The target is the sulfur carrier protein ThiS from Burkholderiales.

Target sequence: MSRNANLTTPAPARSATAAPTGDARRNIRFNGEAMQTAAPTLQALLDARGLDPTRQAFVCAVNGTFVPRTRWAGQVLAADDCVDIITPVVGG

Starting antibody Fv, numbered sequentially along each chain: VH: QVQLVQSGAEVKKPGASVKVSCKAFGYTSTDSMMHWVRQAPGQGLEWVGWIIFAVGIANYAQKFQGRVTMTRDTSISTAYMELSRLRSDDTAVYYCARRNPPDLTRFIWGQGTMVTVSS VL: DIQMTQSPSSVSASVGDRVTIACRASESISKNLNWYQQRPGKAPQLLIYAASSLESGVPSRFSGSGSGTDFTLTINSLQPEDFATYYCQQLLSTRLTFGGGTKLEIK

The two are predicted to dock like this:
Amino acid sequence: MSRNANLTTPAPARSATAAPTGDARRNIRFNGEAMQTAAPTLQALLDARGLDPTRQAFVCAVNGTFVPRTRWAGQVLAADDCVDIITPVVGG
Amino acid sequence: QVQLVQSGAEVKKPGASVKVSCKAFGYTSTDSMMHWVRQAPGQGLEWVGWIIFAVGIANYAQKFQGRVTMTRDTSISTAYMELSRLRSDDTAVYYCARRNPPDLTRFIWGQGTMVTVSS
Amino acid sequence: DIQMTQSPSSVSASVGDRVTIACRASESISKNLNWYQQRPGKAPQLLIYAASSLESGVPSRFSGSGSGTDFTLTINSLQPEDFATYYCQQLLSTRLTFGGGTKLEIK
């Protein structure tokens, strides 16, 4: 029960640093880094970044509040939201 | 409505460990994070870390990595913070604090637990 | 982590004065900022939440303003019980950070 978690971003899906078209995009923070996204929900953001909790365990918080996995699809993202992805640290 | 009640003051020698408890009353909380914040005498407030009650996962400030362990017992609505290898500069009041639904910008604080580390 | 810079570190003022305390975040936190009052020997007490909202029971002489990176706590017509230390706190991220505090001393 004493697992320590770090604010670490799992390796992103590679690729295209080209900005999406800006008409639906909003600014958010993702593990402390400013970014733009058109994703309407937390689940959509995770999908767009290639983050899959069955491949590497992580938990999410939005604006300092834990969002359980069952609520990711319903978590609407708004401008200036802070999304934190926290991976458990497995001690040796 | 929610109240946080902490364990009593502790006096420890350098090198020892201390475990502080924080029991929540009036709280319905499986999704909540319990934060721990400390304040050395005459000093400001310093975040130590948090634990999520529902899953038992914790996150710590860098300076406490390797010395702090946060745990919880959901059956009694109690969070714990254990700090090991104590030094004299760990002397502080340790507070638990959490967001107070339904308004997630409001925080409530425990009364504090004085931990004194002296030779 | 989001750095919170609070100024001044101390201020001396008289009863009846207007006192202004500033807090600056190293990056935008929108309105995710709380102000606390801490009297000697006591736990911090929430004063202002969401940058400008007064906690229940807090006198109307206290007000907060700001959004983004720059925030202000104002005490109009300072009273003797306002002698305390004041802290700002960001709560945008799960990793909380606090300003260094402003000690308000009565002349």

All structures and changes in binding described here come from computation, not experiment.

The light L91H mutant is predicted to bind the target far better than the starting design, and it becomes the baseline. In CDR-L3, leucine only grazes target Asn63, and histidine grazes Asn63 and Gly64. Heavy Arg99 also gains a hydrogen bond to target Thr65, so the benefit may be indirect.

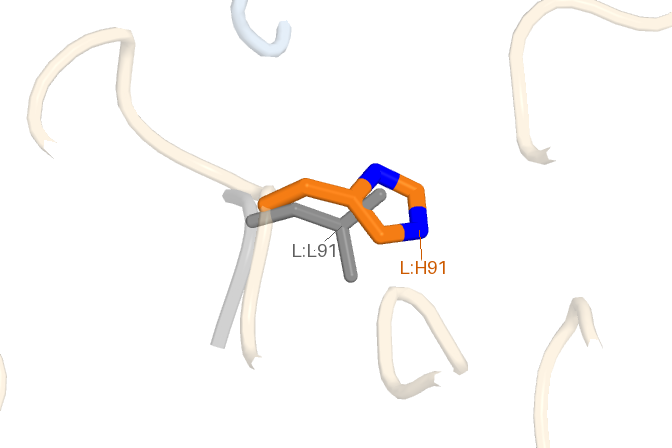
Light L91H, with the old side chain gray and the new one orange; target residues, blue in close-ups, are too distant to appear here. These views use one predicted model apiece and draw its polar contacts as dashes; only those that persist from model to model count as bonds in the text.

In the heavy N100I/P101S mutant, predicted recognition of the target is poorer than in the baseline. Neither CDR-H3 position holds a lasting contact before or after. The pose moves, however, and heavy Gly56 and Ala58 lose their backbone hydrogen bonds to the target's N-terminal segment at Arg3 and Ala5. The original pair may help shape the loop.

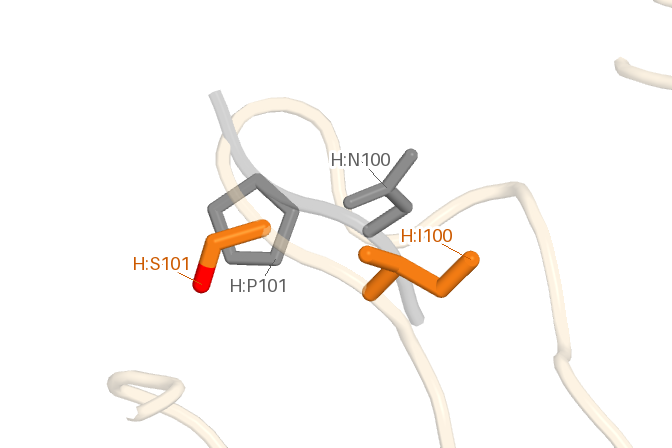
Heavy N100I/P101S, with no target residue near enough to draw.

A quick pass on heavy G56D with light T94F: the pair seems to hurt predicted binding badly, and no reliable pose emerges. In the baseline, heavy Gly56 bonds to the backbone of target Arg3, while light Thr94 rests on target Gly64 and hydrogen-bonds to Asp84. Phenylalanine lacks the hydroxyl and may crowd that site, though either edit could be responsible.

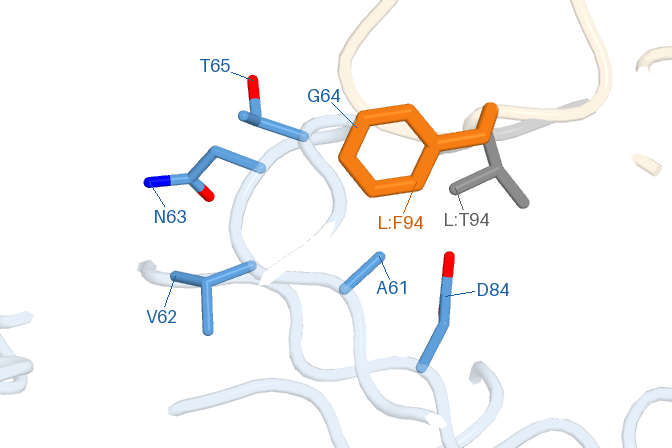
Light T94F overlaid on the baseline pose, with target Ala61 through Thr65 and Asp84.

Introduce heavy D31L/R99S and what you get is a steep decline in predicted binding, with no dependable pose. Heavy Asp31 in CDR-H1 normally lies against target Phe66 and forms a salt bridge with Arg71. Heavy Arg99 hydrogen-bonds to target Thr65 and the backbone of Asn63 and Gly64. Leucine cannot supply the charge, and serine is probably too short to span that loop.

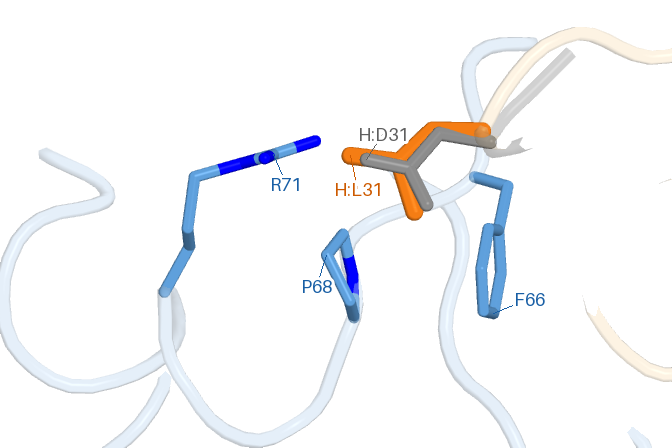
Heavy D31L overlaid on the baseline pose, with target Phe66, Pro68 and Arg71.

The light S93Y mutant binds worse in the model. Serine only brushes the target, whereas tyrosine hydrogen-bonds to target Arg29 and packs against Arg29, Gly32 and Cys82. Light Ser28 also gains a bond to target Arg29. But the pose shifts and the heavy-chain backbone bonds to target Arg3 and Ala5 disappear, which may outweigh the local gains.

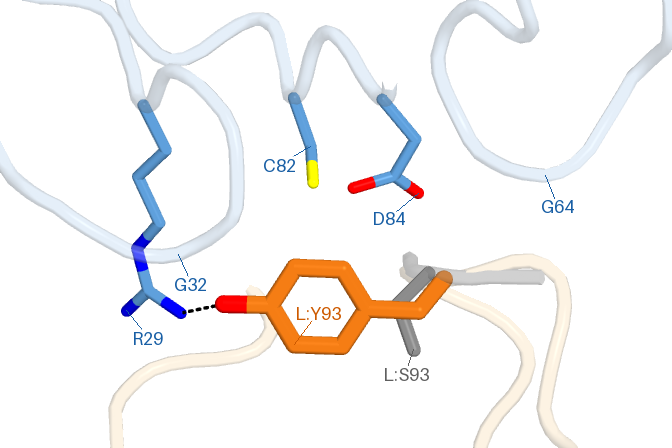
Light S93Y with target Arg29, Gly32, Gly64, Cys82 and Asp84.

With light H91S/T94S, modelled recognition falls below the baseline. Light Ser94 still hydrogen-bonds to target Asp84 but loses threonine's backbone bond there and its packing against Gly64. Light Ser91 makes no lasting contact, and heavy Arg99 lets go of target Thr65. A new contact between heavy Val55 and target Phe66 apparently does not make up for the two smaller side chains.

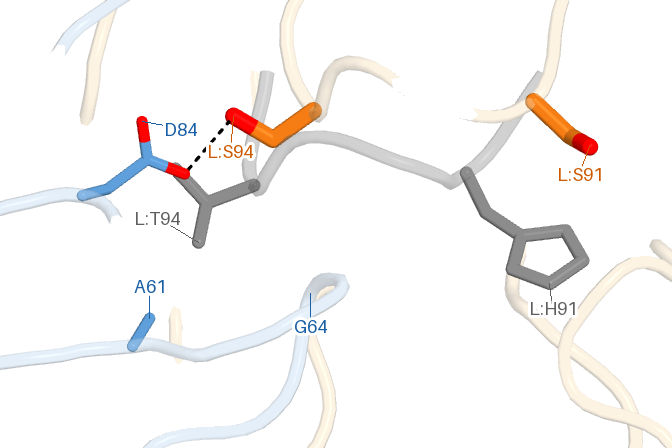
Light H91S/T94S with target Ala61, Gly64 and Asp84.

Heavy D31S, taken alone, seems to hurt predicted binding severely. Serine still touches target Phe66 but cannot form the salt bridge to Arg71. The binder also repositions and loses its backbone bonds to target Arg3 and Ala5. This suggests that the negative charge helps hold the baseline in its orientation.

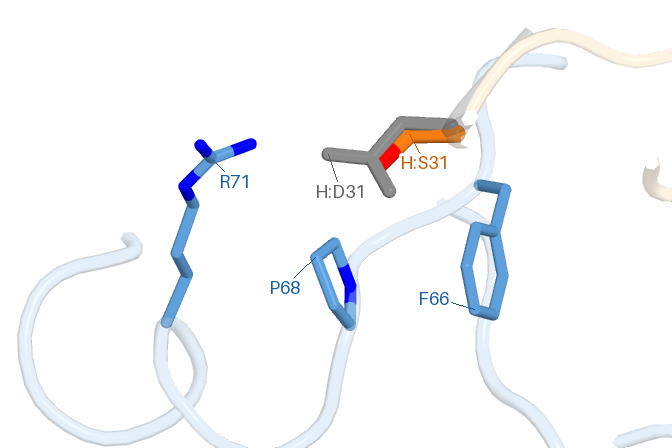
Heavy D31S with target Phe66, Pro68 and Arg71.

Introduce heavy W50R/R99Q and computed binding drops sharply, leaving the pose uncertain. In the baseline, heavy Trp50 in CDR-H2 covers target Ile86, a hydrophobic partner poorly suited to arginine. Glutamine at heavy 99 has less reach and fewer hydrogen-bond donors to offer the target's Asn63 to Thr65 loop. The two effects cannot be separated here.

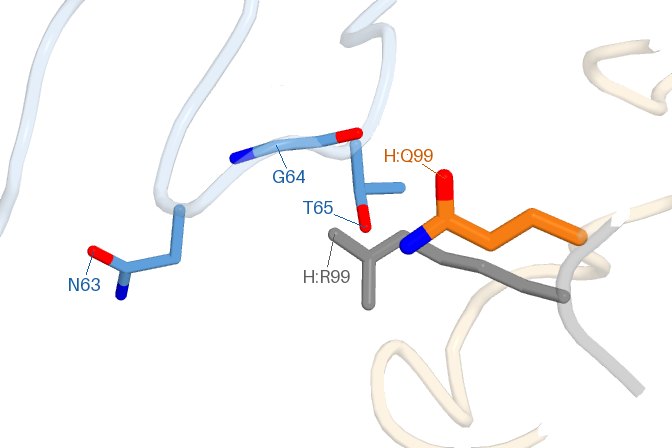
Heavy R99Q overlaid on the baseline pose, with target Asn63, Gly64 and Thr65.

The light T94M mutant is expected to bind worse than the baseline. Methionine spreads across target Ala61, Gly64, Asp84 and Ile86 but gives up threonine's hydrogen bonds to Asp84. Heavy Leu104 gains contact with target Thr65, while heavy Arg99 loses its hold on target Gly64. Extra packing seems a poor exchange for these polar contacts.

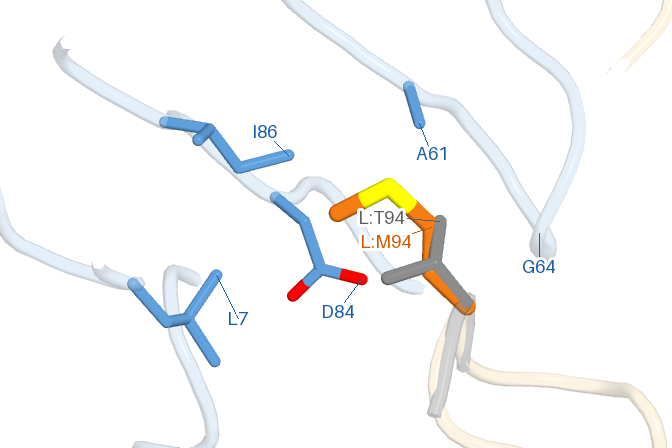
Light T94M with target Leu7, Ala61, Gly64, Asp84 and Ile86.

In the mutant combining heavy D31Q and light H91R, predicted recognition is far poorer than in the baseline, and the complex cannot be placed reliably. Glutamine removes the charge that pairs with target Arg71. Arginine brings a long, charged side chain to where histidine skims target Asn63 and Gly64. The result fits heavy D31S, but the light edit may contribute too.

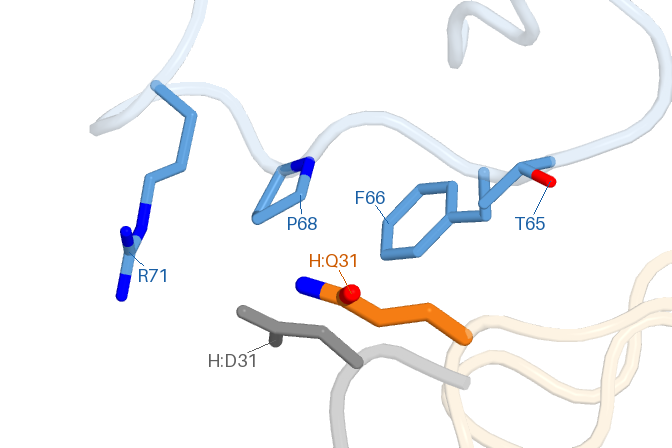
Heavy D31Q with target Thr65, Phe66, Pro68 and Arg71.

A quick look at heavy D31L/I52V: it seems very damaging to predicted binding and yields no trustworthy pose. Both original residues lean on target Phe66. Valine shortens one of those supports, and leucine again forfeits the salt bridge to target Arg71. Since the lost aspartate could suffice, the cost of valine remains unknown.

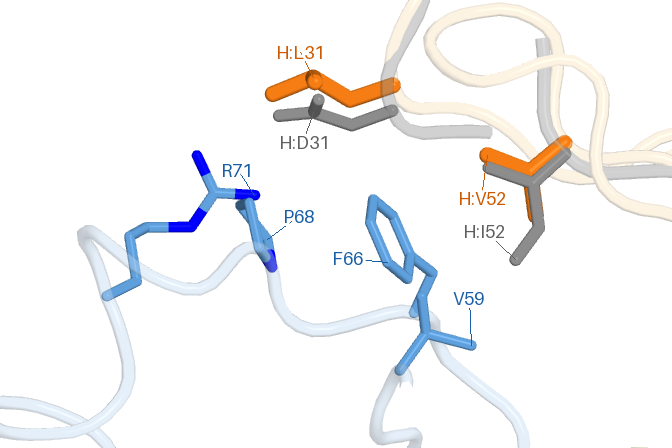
Heavy D31L/I52V overlaid on the baseline pose, with target Val59, Phe66, Pro68 and Arg71.

Introduce light S30T/N32Y and the result is an improvement in predicted binding, so both edits join the baseline. Neither original CDR-L1 residue engages the target consistently. Now light Thr30 meets target Asp80, and light Tyr32 both packs against and hydrogen-bonds to target Asn63. The larger side chains plausibly close a gap, though neither can be credited alone.

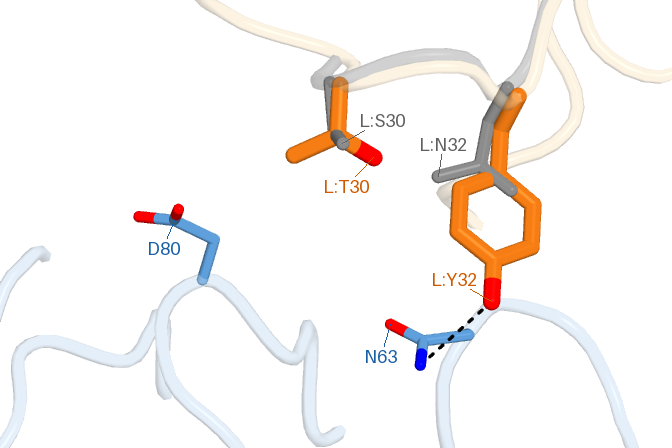
Light S30T/N32Y with target Asn63 and Asp80.

The mutant with heavy G56D and light L92R is predicted to bind about as well as the baseline and is not kept. Heavy Asp56 retains the backbone bond to target Arg3 and adds contact with Ser2. Light Arg92 keeps the backbone bond to target Gly64 and the Cys82 contact, trading packing at Asn63 for a bond to the Asp80 backbone. The surviving main-chain bonds may explain the tolerance, which also points to light T94F as the likelier problem in the earlier pairing with heavy G56D.

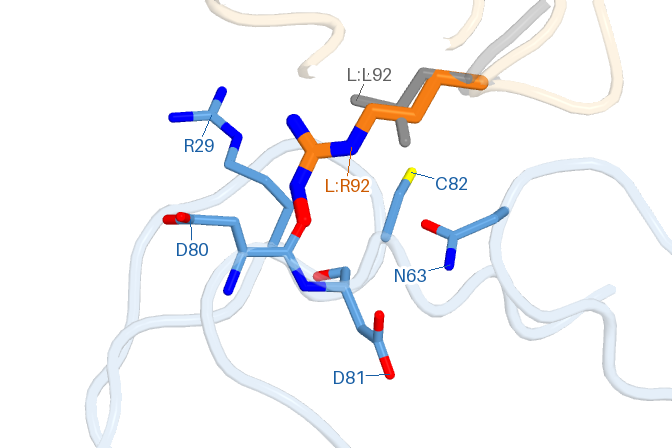
Light L92R with target Arg29, Asn63, Asp80, Asp81 and Cys82.

In the heavy I57T mutant, computed recognition is weaker than in the baseline. Isoleucine in CDR-H2 makes only glancing contact with target Arg3, Ala5, Val59 and Pro88. Threonine settles against Val59 and Pro88 in an altered pose, and heavy Tyr60 reaches target Val89. These added contacts do not explain the decline, although a hydroxyl may suit such nonpolar neighbors poorly.

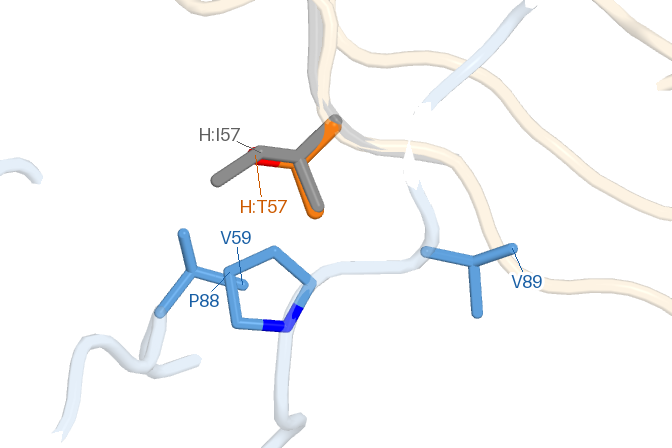
Heavy I57T, with the old binder overlaid on the new pose, beside target Val59, Pro88 and Val89.

A quick pass on heavy S32Y/I57L: it seems to help predicted binding, and both edits enter the baseline. Heavy Tyr32 just brushes target Phe66, where serine had no stable contact, and heavy Leu57 packs against target Pro88 and Val90. As the pose changes, heavy Asp31 meets target Pro68 and heavy Gly56 forms backbone bonds with target Gly91 and Gly92. Engaging this C-terminal tail is a plausible source of the gain, though neither edit is tested alone.

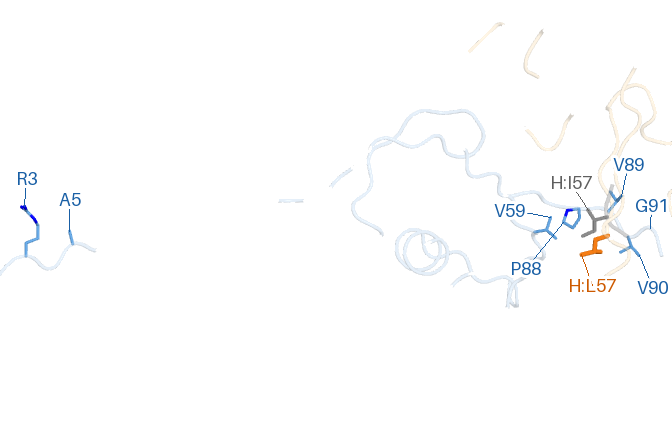
Heavy I57L with target Arg3, Ala5, Val59 and Pro88 through Gly91.

Introduce heavy D31G/L57I and a large decline in modelled binding follows. Glycine loses the contact with target Pro68 and only grazes Phe66, while isoleucine keeps Pro88 but loses Val90. Backbone bonds from heavy Gly56, Ala58 and Arg72 to target Gly91, Val89 and Gly92, respectively, also vanish. Isoleucine's branching near the backbone may disturb the tail pairing, but the loss of aspartate confounds that reading.

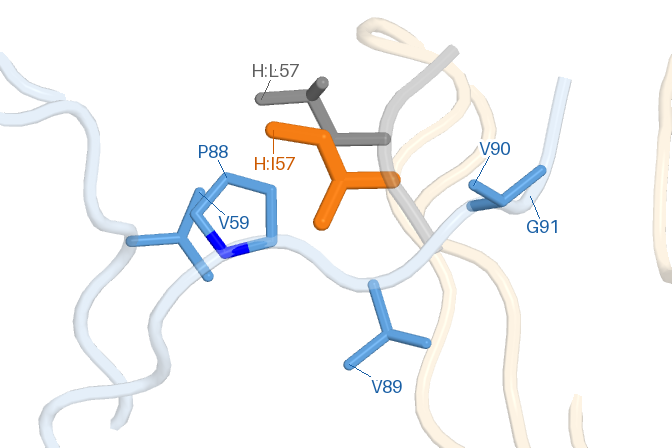
Heavy L57I with target Val59 and Pro88 through Gly91.

The heavy R99G mutant is predicted to bind far worse, with no credible pose. Glycine removes the whole side chain that lies against target Gly64 and hydrogen-bonds to its backbone and to Thr65. This single edit supports the arginine's role as an anchor, although added flexibility in CDR-H3 may also matter.

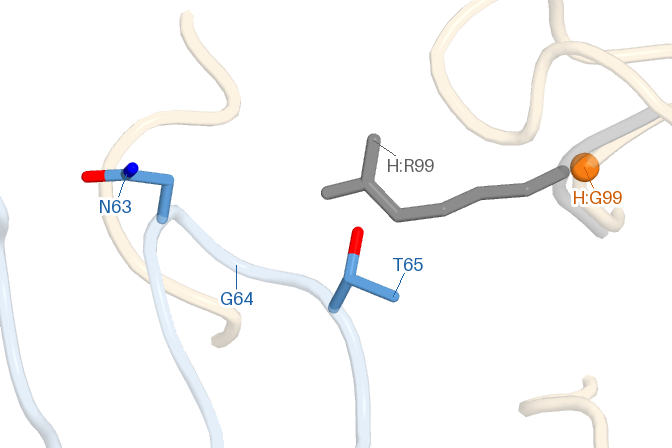
Heavy R99G overlaid on the baseline pose, with target Asn63, Gly64 and Thr65.

In the heavy M33L mutant, predicted recognition is about equal to that of the baseline, and methionine stays. Both side chains pack against target Phe66, suggesting that either of these similarly sized hydrophobic residues can serve the ring.

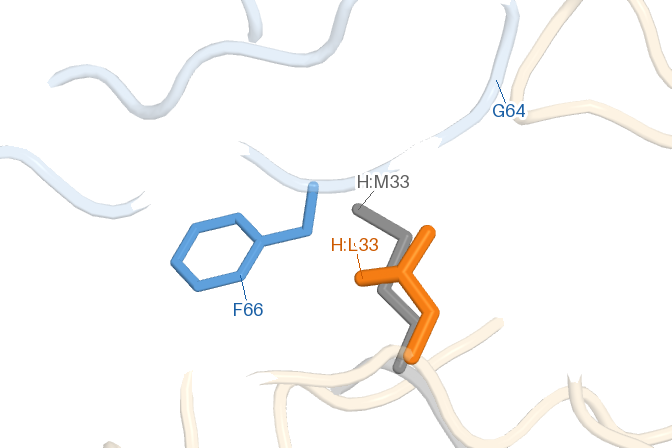
Heavy M33L with target Gly64 and Phe66.

The best design overall carries heavy S32Y/I57L and light S30T/N32Y/L91H, and it is predicted to bind far better than the starting design.

Its sequence: VH: QVQLVQSGAEVKKPGASVKVSCKAFGYTSTDYMMHWVRQAPGQGLEWVGWIIFAVGLANYAQKFQGRVTMTRDTSISTAYMELSRLRSDDTAVYYCARRNPPDLTRFIWGQGTMVTVSS VL: DIQMTQSPSSVSASVGDRVTIACRASESITKYLNWYQQRPGKAPQLLIYAASSLESGVPSRFSGSGSGTDFTLTINSLQPEDFATYYCQQHLSTRLTFGGGTKLEIK

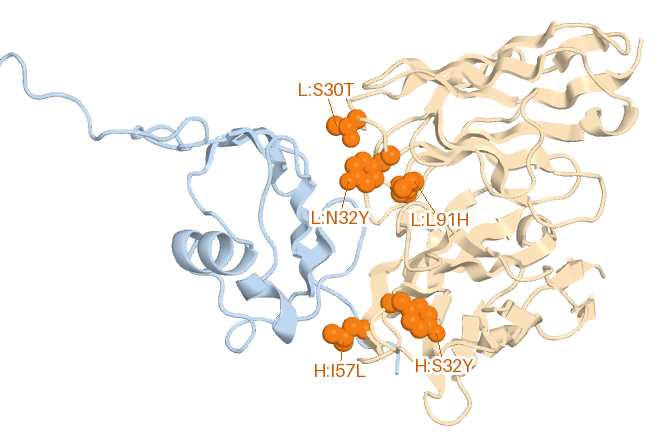
The whole final complex, with the target pale blue, the binder pale orange and side chains that differ from the start as orange spheres.

The predictions favor a binder that surrounds the target's Asn63 to Thr65 loop with hydrogen-bonding partners. Heavy Arg99 is central, joined by the backbone of light Leu92 and by light Tyr32, which is favored together with light Thr30. Histidine is preferred at light 91 despite its slight direct contact. At light 94, small, polar threonine fares best, although in the final pose it packs against target Gly64 and Ile86 without its earlier bonds to Asp84.

Beside that loop, the models favor hydrophobic cover: methionine or leucine at heavy 33 and isoleucine at heavy 52 for target Phe66, and heavy Trp50 for target Ile86. Heavy Leu57, alongside heavy Tyr32, suits a pose in which the target's tail pairs with the backbone of heavy Gly56, Ala58 and Arg72. Light Glu27 supplies a salt bridge to target Arg29. Aspartate is strongly preferred at heavy 31, where every mutant replacing it fares far worse, though its final contact is with target Pro68 and the Arg71 salt bridge may not be the whole reason.

The predictions argue against replacing heavy Asp31 or Arg99, putting bulky residues at light 93 or 94, placing threonine at heavy 57, or changing heavy Asn100 and Pro101 together. They also warn against judging an edit by its new contacts alone, since several mutants gain local packing while losing hydrogen bonds and fare worse overall.